# Designing an antibody Fv against human large ribosomal subunit protein eL32

Target, eL32: AALRPLVKPKIVKKRTKKFIRHQSDRYVKIKRNWRKPRGIDNRVRRRFKGQILMPNIGYGSNKKTKHMLPSGFRKFLVHNVKELEVLLMCNKSYCAEIAHNVSSKNRKAIVERAAQLAIRVTNPNARLRSEENE

Starting Fv, with heavy chain (HC) and light chain (LC) each numbered sequentially: VH: EVQLVQSGAEVKKPGESLKISCKGSGYSFAKYLIGWVRQMPGKGLEWMGIILPESGLTRYSPSFQGQVTISADKSITTAYLQWSSLKASDTAMYYCARTGPGGALAYWGQGTLVTVSS VL: DIVMTQTPLSSPVTLGQPASISCRSSQSLQLLEDIYELSWLQQRPGQPPRLLIYDASNRASGVPDRFSGSGAGTDFTLKISRVEAEDVGVYYCMQTLQFPYTFGGGTKVEIK

In silico complex, binder last:
């Protein structure tokens, strides 16, 4: 494959704040995970000025810059060591991100293999997140 | 101990073929990237390309694409740099190197001097 | 291709005095937050290159602490706090952010 200069595209983030559920700041039982309000008089559903915004397709990131780090590198989700070799075939710069459902043993193997291949991993020691109840 | 031992110096004429070698030991040869670096007399370093011996995957610098062939034989833990038709401008010192911490070239062979003259 | 520019081309220094070598890249070498894909190599006369610094600031195994690397973005510096006779040679910066990997033109350190 031909080697080409990497062109760093401009990354435009349309929204940097997470979408939070209406009234999640008032009630402990209302978790922050987004849920569409369905009440007749709900001001967020009716999109009143000053209310929190709802997710829609327009907030989607540009396909070319989606998953890019500030350096212009893309993250590639990997589940096993074999998926790492794919990154070596690309002219584009990638960092590996290990899927959260990968066991600690397999995560260690992926991190070791990435180091052998000179591939950087964004989450080598990811831990379970249990700050919010399901 | 990681070691890279290269084949001996070569004196060749233009138009001849040549294959020089880099034998790795002290590590799992097939699993690590091996790169080749050229240094023309009195000049700086130039990255030529790399190979992953396990799969045979190669990447070349544009300056060397089509000019040389990088290959490896993992059964004898040896990487190769090959020319089908040498030119006088190929006179240089050639190093192999293996990646280490941070993806940097941490382990270097002793170099192979290739001299191409009429 | 990322162009690497080193200055000075030659750095004559008195034994025991510091030396400072600059490397500038044509684009940012940042991979992650504080990780830059920049290494420094030393080539003593008649010898193969030797890795001194990786990730801009981390000394490789066996490298004396008189060598230090610093910098961010596109501007990087290698410093030798007290130059010794064995430090004579040519120093190269190298980027490993993207293929093709590229080197600076080299800086010759010599004793005056």
């Amino acid at each position: 494959a031909a080697l080409r200069p990497l062109v760093k595209p401009k990354i435009v983030k349309k929204r940097t704040k997470k979408f939070i559920r209406h009234q999640s700041d008032r009630y402990v039982k209302i978790k922050r995970n987004w849920r569409k309000p369905r009440g007749i008089d709900n001001r967020v559903r009716r999109r009143f000025k000053g209310q929190i915004l709802m997710p829609n397709i327009g907030y989607g990131s540009n396909k070319k810059t989606k998953h890019m780090l500030p350096s212009g590198f893309r993250k590639f989700l990997v589940h096993n060591v074999k998926e790492l070799e794919v990154l070596l075939m690309c002219n584009k710069s990638y960092c590996a991100e290990i899927a959260h459902n990968v066991s600690s043993k397999n995560r260690k193997a992926i991190v070791e293999r990435a180091a052998q291949l000179a591939i950087r991993v964004t989450n080598p020691n990811a831990r379970l997140r249990s700050e919010e109840n399901e | 101990e990681v070691q890279l031992v290269q084949s001996g110096a070569e004196v060749k004429k233009p138009g001849e073929s040549l294959k020089i070698s880099c034998k790795g030991s002290g590590y799992s040869f097939a699993k690590y990237l091996i790169g080749w670096v050229r240094q023309m007399p009195g000049k700086g370093l130039e990255w030529m390309g790399i190979i992953l011996p396990e799969s045979g995957l190669t990447r070349y610098s544009p300056s060397f694409q089509g000019q040389v062939t990088i290959s490896a034989d993992k059964s004898i833990t040896t990487a190769y740099l090959q020319w089908s038709s040498l030119k006088a401008s190929d006179t240089a010192m050639y190093y192999c190197a293996r990646t280490g911490p941070g993806g940097a070239l941490a382990y270097w062979g002793q170099g192979t001097l290739v001299t191409v003259s009429s | 291709d990322i162009v690497m520019t080193q200055t000075p081309l030659s750095s004559p220094v008195t034994l025991g005095q510091p030396a400072s070598i600059s490397c500038r890249s044509s684009q940012s070498l940042q991979l992650l937050e504080d990780i830059y894909e920049l290494s420094w190599l030393q080539q003593r006369p008649g010898q193969p290159p030797r890795l001194l610094i990786y990730d801009a600031s981390n000394r490789a195994s066996g490298v004396p602490d008189r060598f230090s690397g610093s910098g961010a973005g596109t501007d990087f510096t290698l410093k030798i706090s007290r130059v010794e006779a064995e430090d004579v040679g040519v120093y190269y910066c190298m980027q490993t952010l993207q293929f093709p990997y590229t080197f600076g033109g080299g800086t010759k350190v010599e004793i005056k």

All structures and effects described here are computed predictions, and none has been confirmed by experiment.

## The target's R113, R120 and their surroundings

Round 1 tries HC E54->S / LC E37->Y. HC E54 forms a salt bridge with target R113 while lying near the like-charged E85, and LC E37 pairs with R120 (residues without a chain label belong to the target). The result is a large predicted loss. No reliable pose emerges, but removing two charge partners at once is a plausible cause.

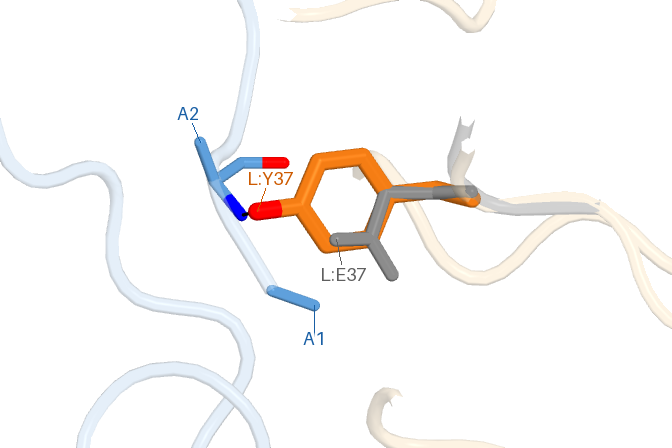
LC E37->Y with target A1 and A2, showing the old side chain in gray, the new one in orange and target residues in blue. These views use one predicted model apiece and draw its polar contacts as dashes; some don't hold up in repeat predictions, and the text doesn't count them.

Round 2, again from the starting design, makes LC L31->W / LC D55->L. LC L31 rests against F73, C95 and R120 and has a backbone hydrogen bond to S71, while LC D55 pairs with R120. These changes are predicted to weaken binding greatly. The placement is uncertain, so crowding by tryptophan and loss of the salt bridge remain conjectures.

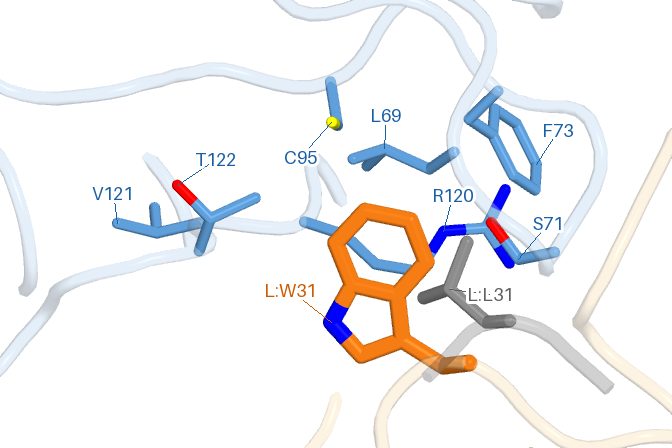
LC L31->W with target residues including S71, F73, C95 and R120.

In round 3, HC Y32->S / LC L31->I alters the same leucine and a tyrosine that lies against Q116. Binding is predicted to diminish, though with some doubt, and the start remains the baseline. Serine only grazes R113 and Q116, and isoleucine keeps just the C95 contact. New packing elsewhere, on L3, A118 and R120, may not make up the difference.

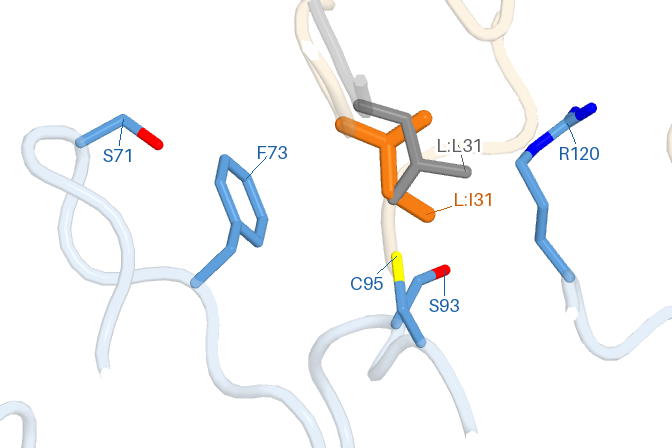
LC L31->I with target S71, F73, S93, C95 and R120.

## The target's L88 to S93 stretch and its flanks

Round 4 makes LC Q98->E in CDR-L3, where the glutamine touches L6. This is predicted to improve binding, and it enters the baseline. The glutamate lies against K92. An acid beside a lysine is probably favorable, although no salt bridge is modelled.

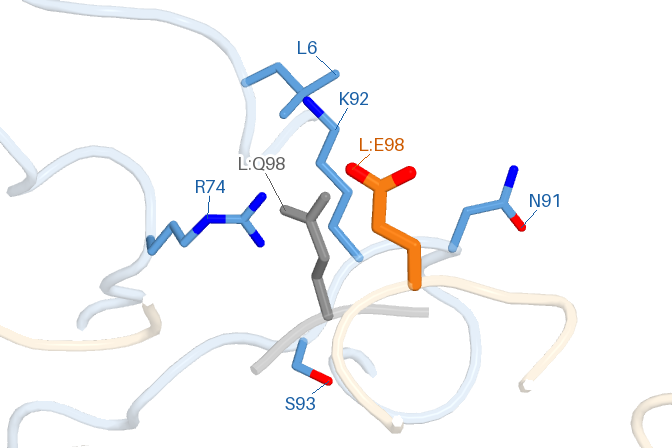
LC Q98->E with target L6, R74, N91, K92 and S93.

Round 5 tests HC L33->S / LC I35->Y. In the baseline, the leucine contacts L88 and the isoleucine just reaches R120. The pair is predicted to impair binding and is dropped. Tyrosine settles against R120 and LC Q30 gains a backbone hydrogen bond to R74, but serine holds no lasting contact. The lost hydrophobic packing may outweigh those additions.

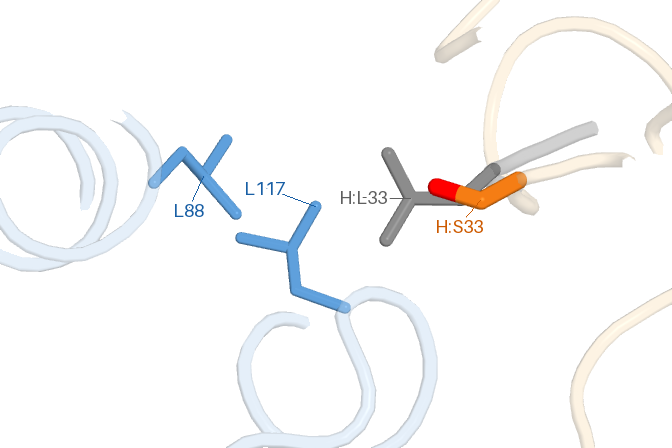
HC L33->S with target L88 and L117.

Round 6 brings LC E33->D / LC F99->K. The glutamate has no consistent partner, while the phenylalanine leans on N91 and bonds to it backbone to backbone. A predicted gain carries both changes into the baseline. Aspartate merely brushes L69, whereas lysine keeps the N91 contacts and adds a hydrogen bond to the C90 backbone. A phenyl ring cannot donate that bond, which suggests an explanation, though this round does not separate the two changes.

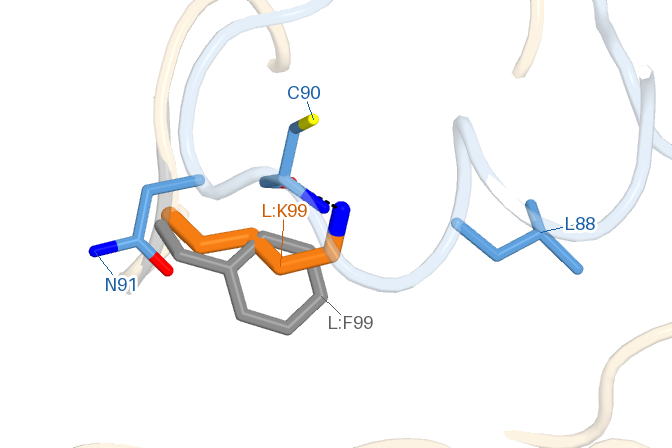
LC F99->K with target L88, C90 and N91.

In round 7, LC Y101->S shortens a residue that skims S93. Predicted binding is essentially unchanged, and the baseline keeps tyrosine. Serine makes no stable contact, while LC Q30 picks up L69. The ring seems to contribute little.

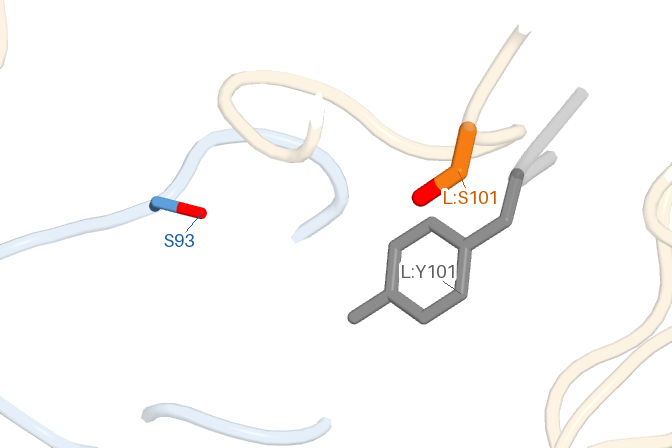
LC Y101->S with target S93.

Round 8 applies HC E54->D to the CDR-H2 acid that pairs with R113 near E85. There is neither a clear predicted gain nor a loss, so glutamate stays. Aspartate keeps both the salt bridge and the like-charged neighbor, and HC L52 now touches E85. Either length of acid apparently serves here.

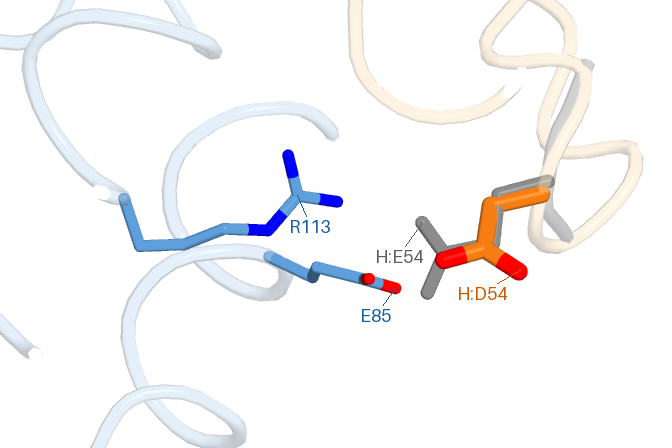
HC E54->D with target E85 and R113.

Round 9 combines LC K99->W / LC Y101->S, replacing the lysine that engages C90 and N91 and the tyrosine near S93. The combination is predicted to weaken binding and is set aside. Tryptophan retains the N91 contacts but not the C90 bond. HC contacts with L88, M89 and Q116 also lapse, despite new ones to R4 and N91. Since the serine was neutral alone, tryptophan is the likelier cause.

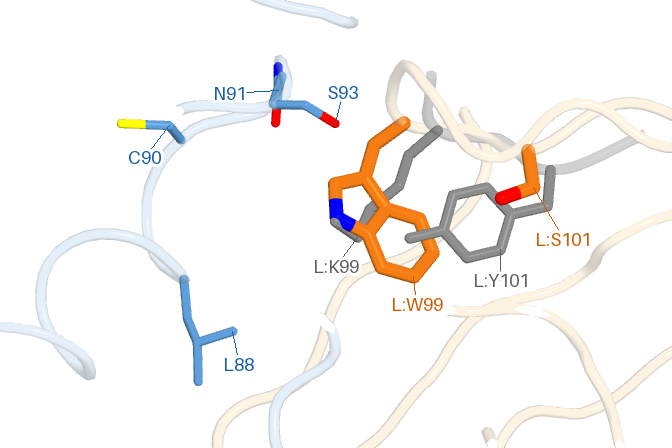
LC K99->W / LC Y101->S with target L88, C90, N91 and S93.

Round 10 makes HC L57->Q, where leucine sits against L88 on a target helix. A slight predicted loss leaves the baseline as it is. Glutamine lies against M89 instead, and HC R59 loses its hydrogen bonds to N91 and the L88 backbone, although LC K99 gains one to that backbone. A nonpolar side chain probably suits this hydrophobic patch better.

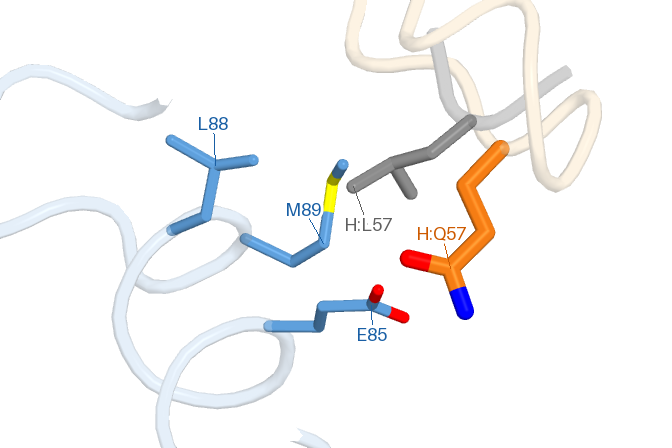
HC L57->Q with target E85, L88 and M89.

## The target's Q116 to T122 segment and the neighboring loop

Round 11 tries HC G103->N / LC D55->E. The CDR-H3 glycine hardly reaches A118, and the CDR-L2 aspartate pairs with R120. Together the changes are predicted to boost binding slightly, and both join the baseline. Asparagine makes fuller contact with A118, and glutamate preserves the salt bridge. The benefit could come from the added packing, the longer acid or both.

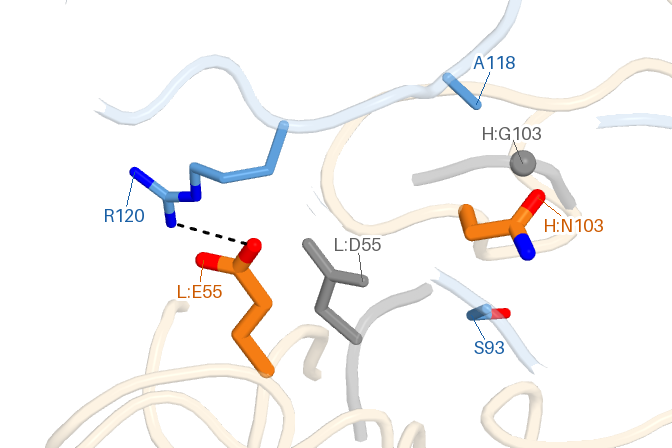
HC G103->N / LC D55->E with target S93, A118 and R120.

In round 12, LC I35->V / LC K99->W replaces an isoleucine now resting on R120 and the lysine bonded to C90 and N91. Binding is predicted to diminish sharply, and neither change is kept. The pose shifts, valine scarcely meets R120, and tryptophan keeps only the backbone bond with N91. Loosening two sites together may be what lets the Fv move.

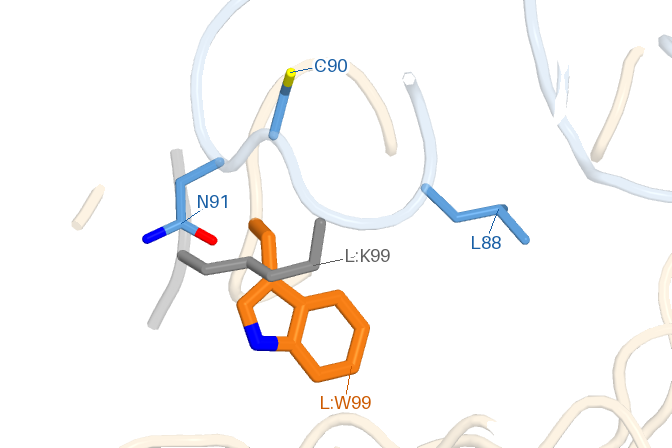
LC K99->W with target L88, C90 and N91.

Round 13 tests HC Y32->N / LC L32->Y. The tyrosine contacts Q116, and the leucine lies across C95 and T122. The predicted loss is large, so the baseline stands. The modelled complex is too uncertain for its contacts to explain the result.

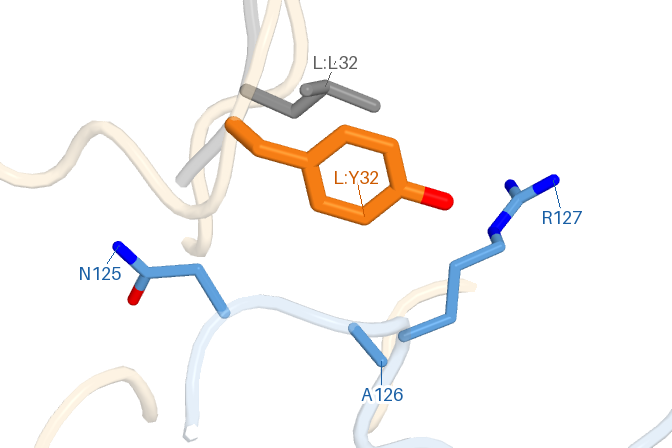
LC L32->Y with target N125, A126 and R127.

Round 14 makes LC E55->D / LC K99->W, changing the acid paired with R120 and the lysine at C90 and N91. This pair is predicted to impair binding severely and is discarded. Aspartate keeps its salt bridge, and LC E37 adds another to R120. Tryptophan holds N91 but again lacks the C90 bond, while HC R59 loses its bond to the M89 backbone and LC L32 leaves T122. Those two hydrogen bonds vanish in every LC W99 variant, suggesting a shared cause, though the accompanying changes may affect the size of the loss.

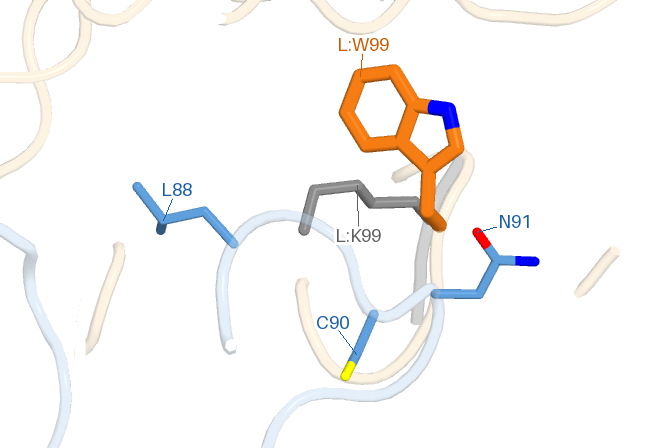
LC K99->W beside target L88, C90 and N91.

Round 15 introduces HC L33->K / HC N103->W at positions that touch L88 and A118, respectively. It is predicted to weaken binding greatly and goes no further. No dependable pose is found. A charge in a hydrophobic contact or a bulky ring beside A118 could each be responsible.

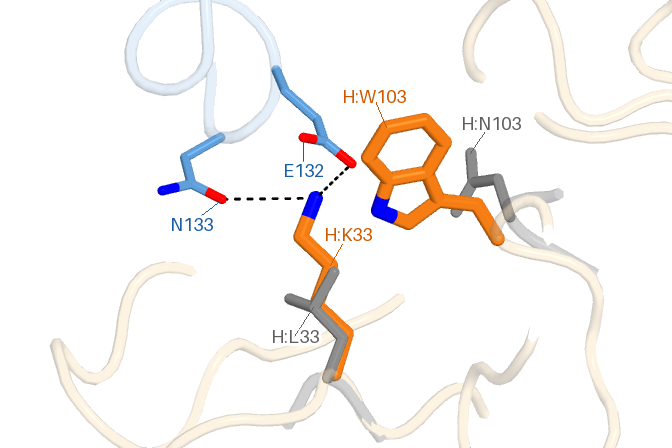
HC L33->K / HC N103->W with target E132 and N133.

In round 16, HC T99->I / HC N103->G alters a threonine that grazes Q116 and A118 and the asparagine resting on A118. Predicted binding stays about level, and the baseline is retained. Both new residues only brush A118, and some packing on L88, Q116 and T122 disappears elsewhere. The contacts do not explain why this costs so little, but the asparagine appears dispensable in this combination.

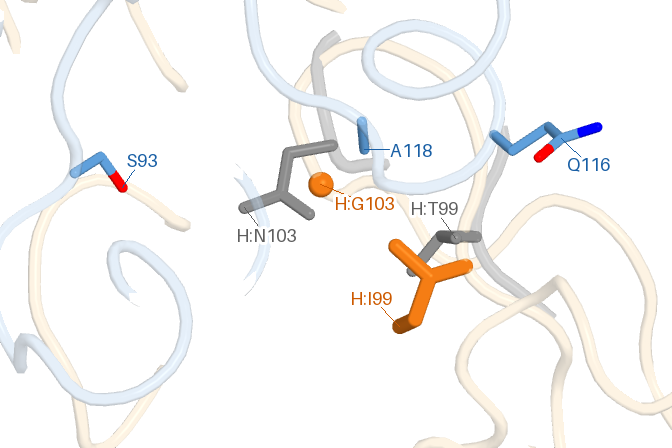
HC T99->I / HC N103->G with target S93, Q116 and A118.

Round 17 makes LC E98->Y, replacing the glutamate that lies against K92. This single change brings a large predicted loss and is not adopted. Its contacts cannot be assigned with confidence. Since glutamate outperforms both glutamine and tyrosine here, negative charge near K92 probably helps, and the ring may also fit poorly.

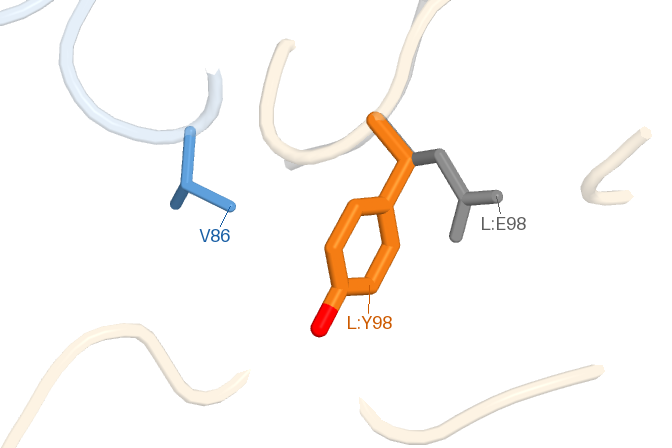
LC E98->Y with target V86.

## The whole interface

The best design is the baseline set in round 11, carrying HC G103->N / LC E33->D / LC D55->E / LC Q98->E / LC F99->K. Together these changes are predicted to strengthen binding greatly over the start, and the interface is modelled with moderate confidence.

Final Fv: VH: EVQLVQSGAEVKKPGESLKISCKGSGYSFAKYLIGWVRQMPGKGLEWMGIILPESGLTRYSPSFQGQVTISADKSITTAYLQWSSLKASDTAMYYCARTGPGNALAYWGQGTLVTVSS VL: DIVMTQTPLSSPVTLGQPASISCRSSQSLQLLDDIYELSWLQQRPGQPPRLLIYEASNRASGVPDRFSGSGAGTDFTLKISRVEAEDVGVYYCMQTLEKPYTFGGGTKVEIK

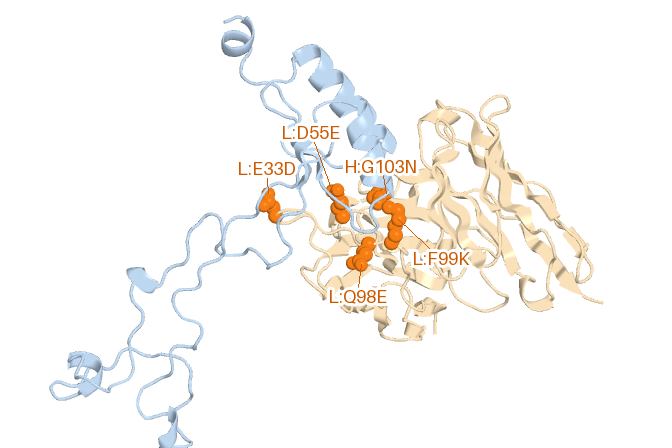
The final complex, with the target in pale blue, the binder in pale orange and side chains that differ from the start as orange spheres.

The predictions favor a CDR-L3 that follows the target's C90 to S93 loop. LC T96 and LC L97 make backbone hydrogen bonds to S93, an acid at LC 98 sits beside K92, and a lysine at LC 99 bonds to C90 and N91. They also favor acids at HC 54 and LC 55, facing R113 and R120, where either aspartate or glutamate forms the salt bridge.

Around these polar contacts, the favored design keeps aliphatic side chains: HC L33 and HC L57 on the L88 patch, LC L31 and LC L32 around C95, and LC I35 along R120. The ring of HC Y32 stays against Q116. Support for most of these comes from paired changes, so their individual worth is less certain. The clearest things to avoid are tyrosine at LC 98 and tryptophan at LC 99, followed by combinations that remove the arginines' acidic partners or put polar or bulky residues in place of the contacting leucines.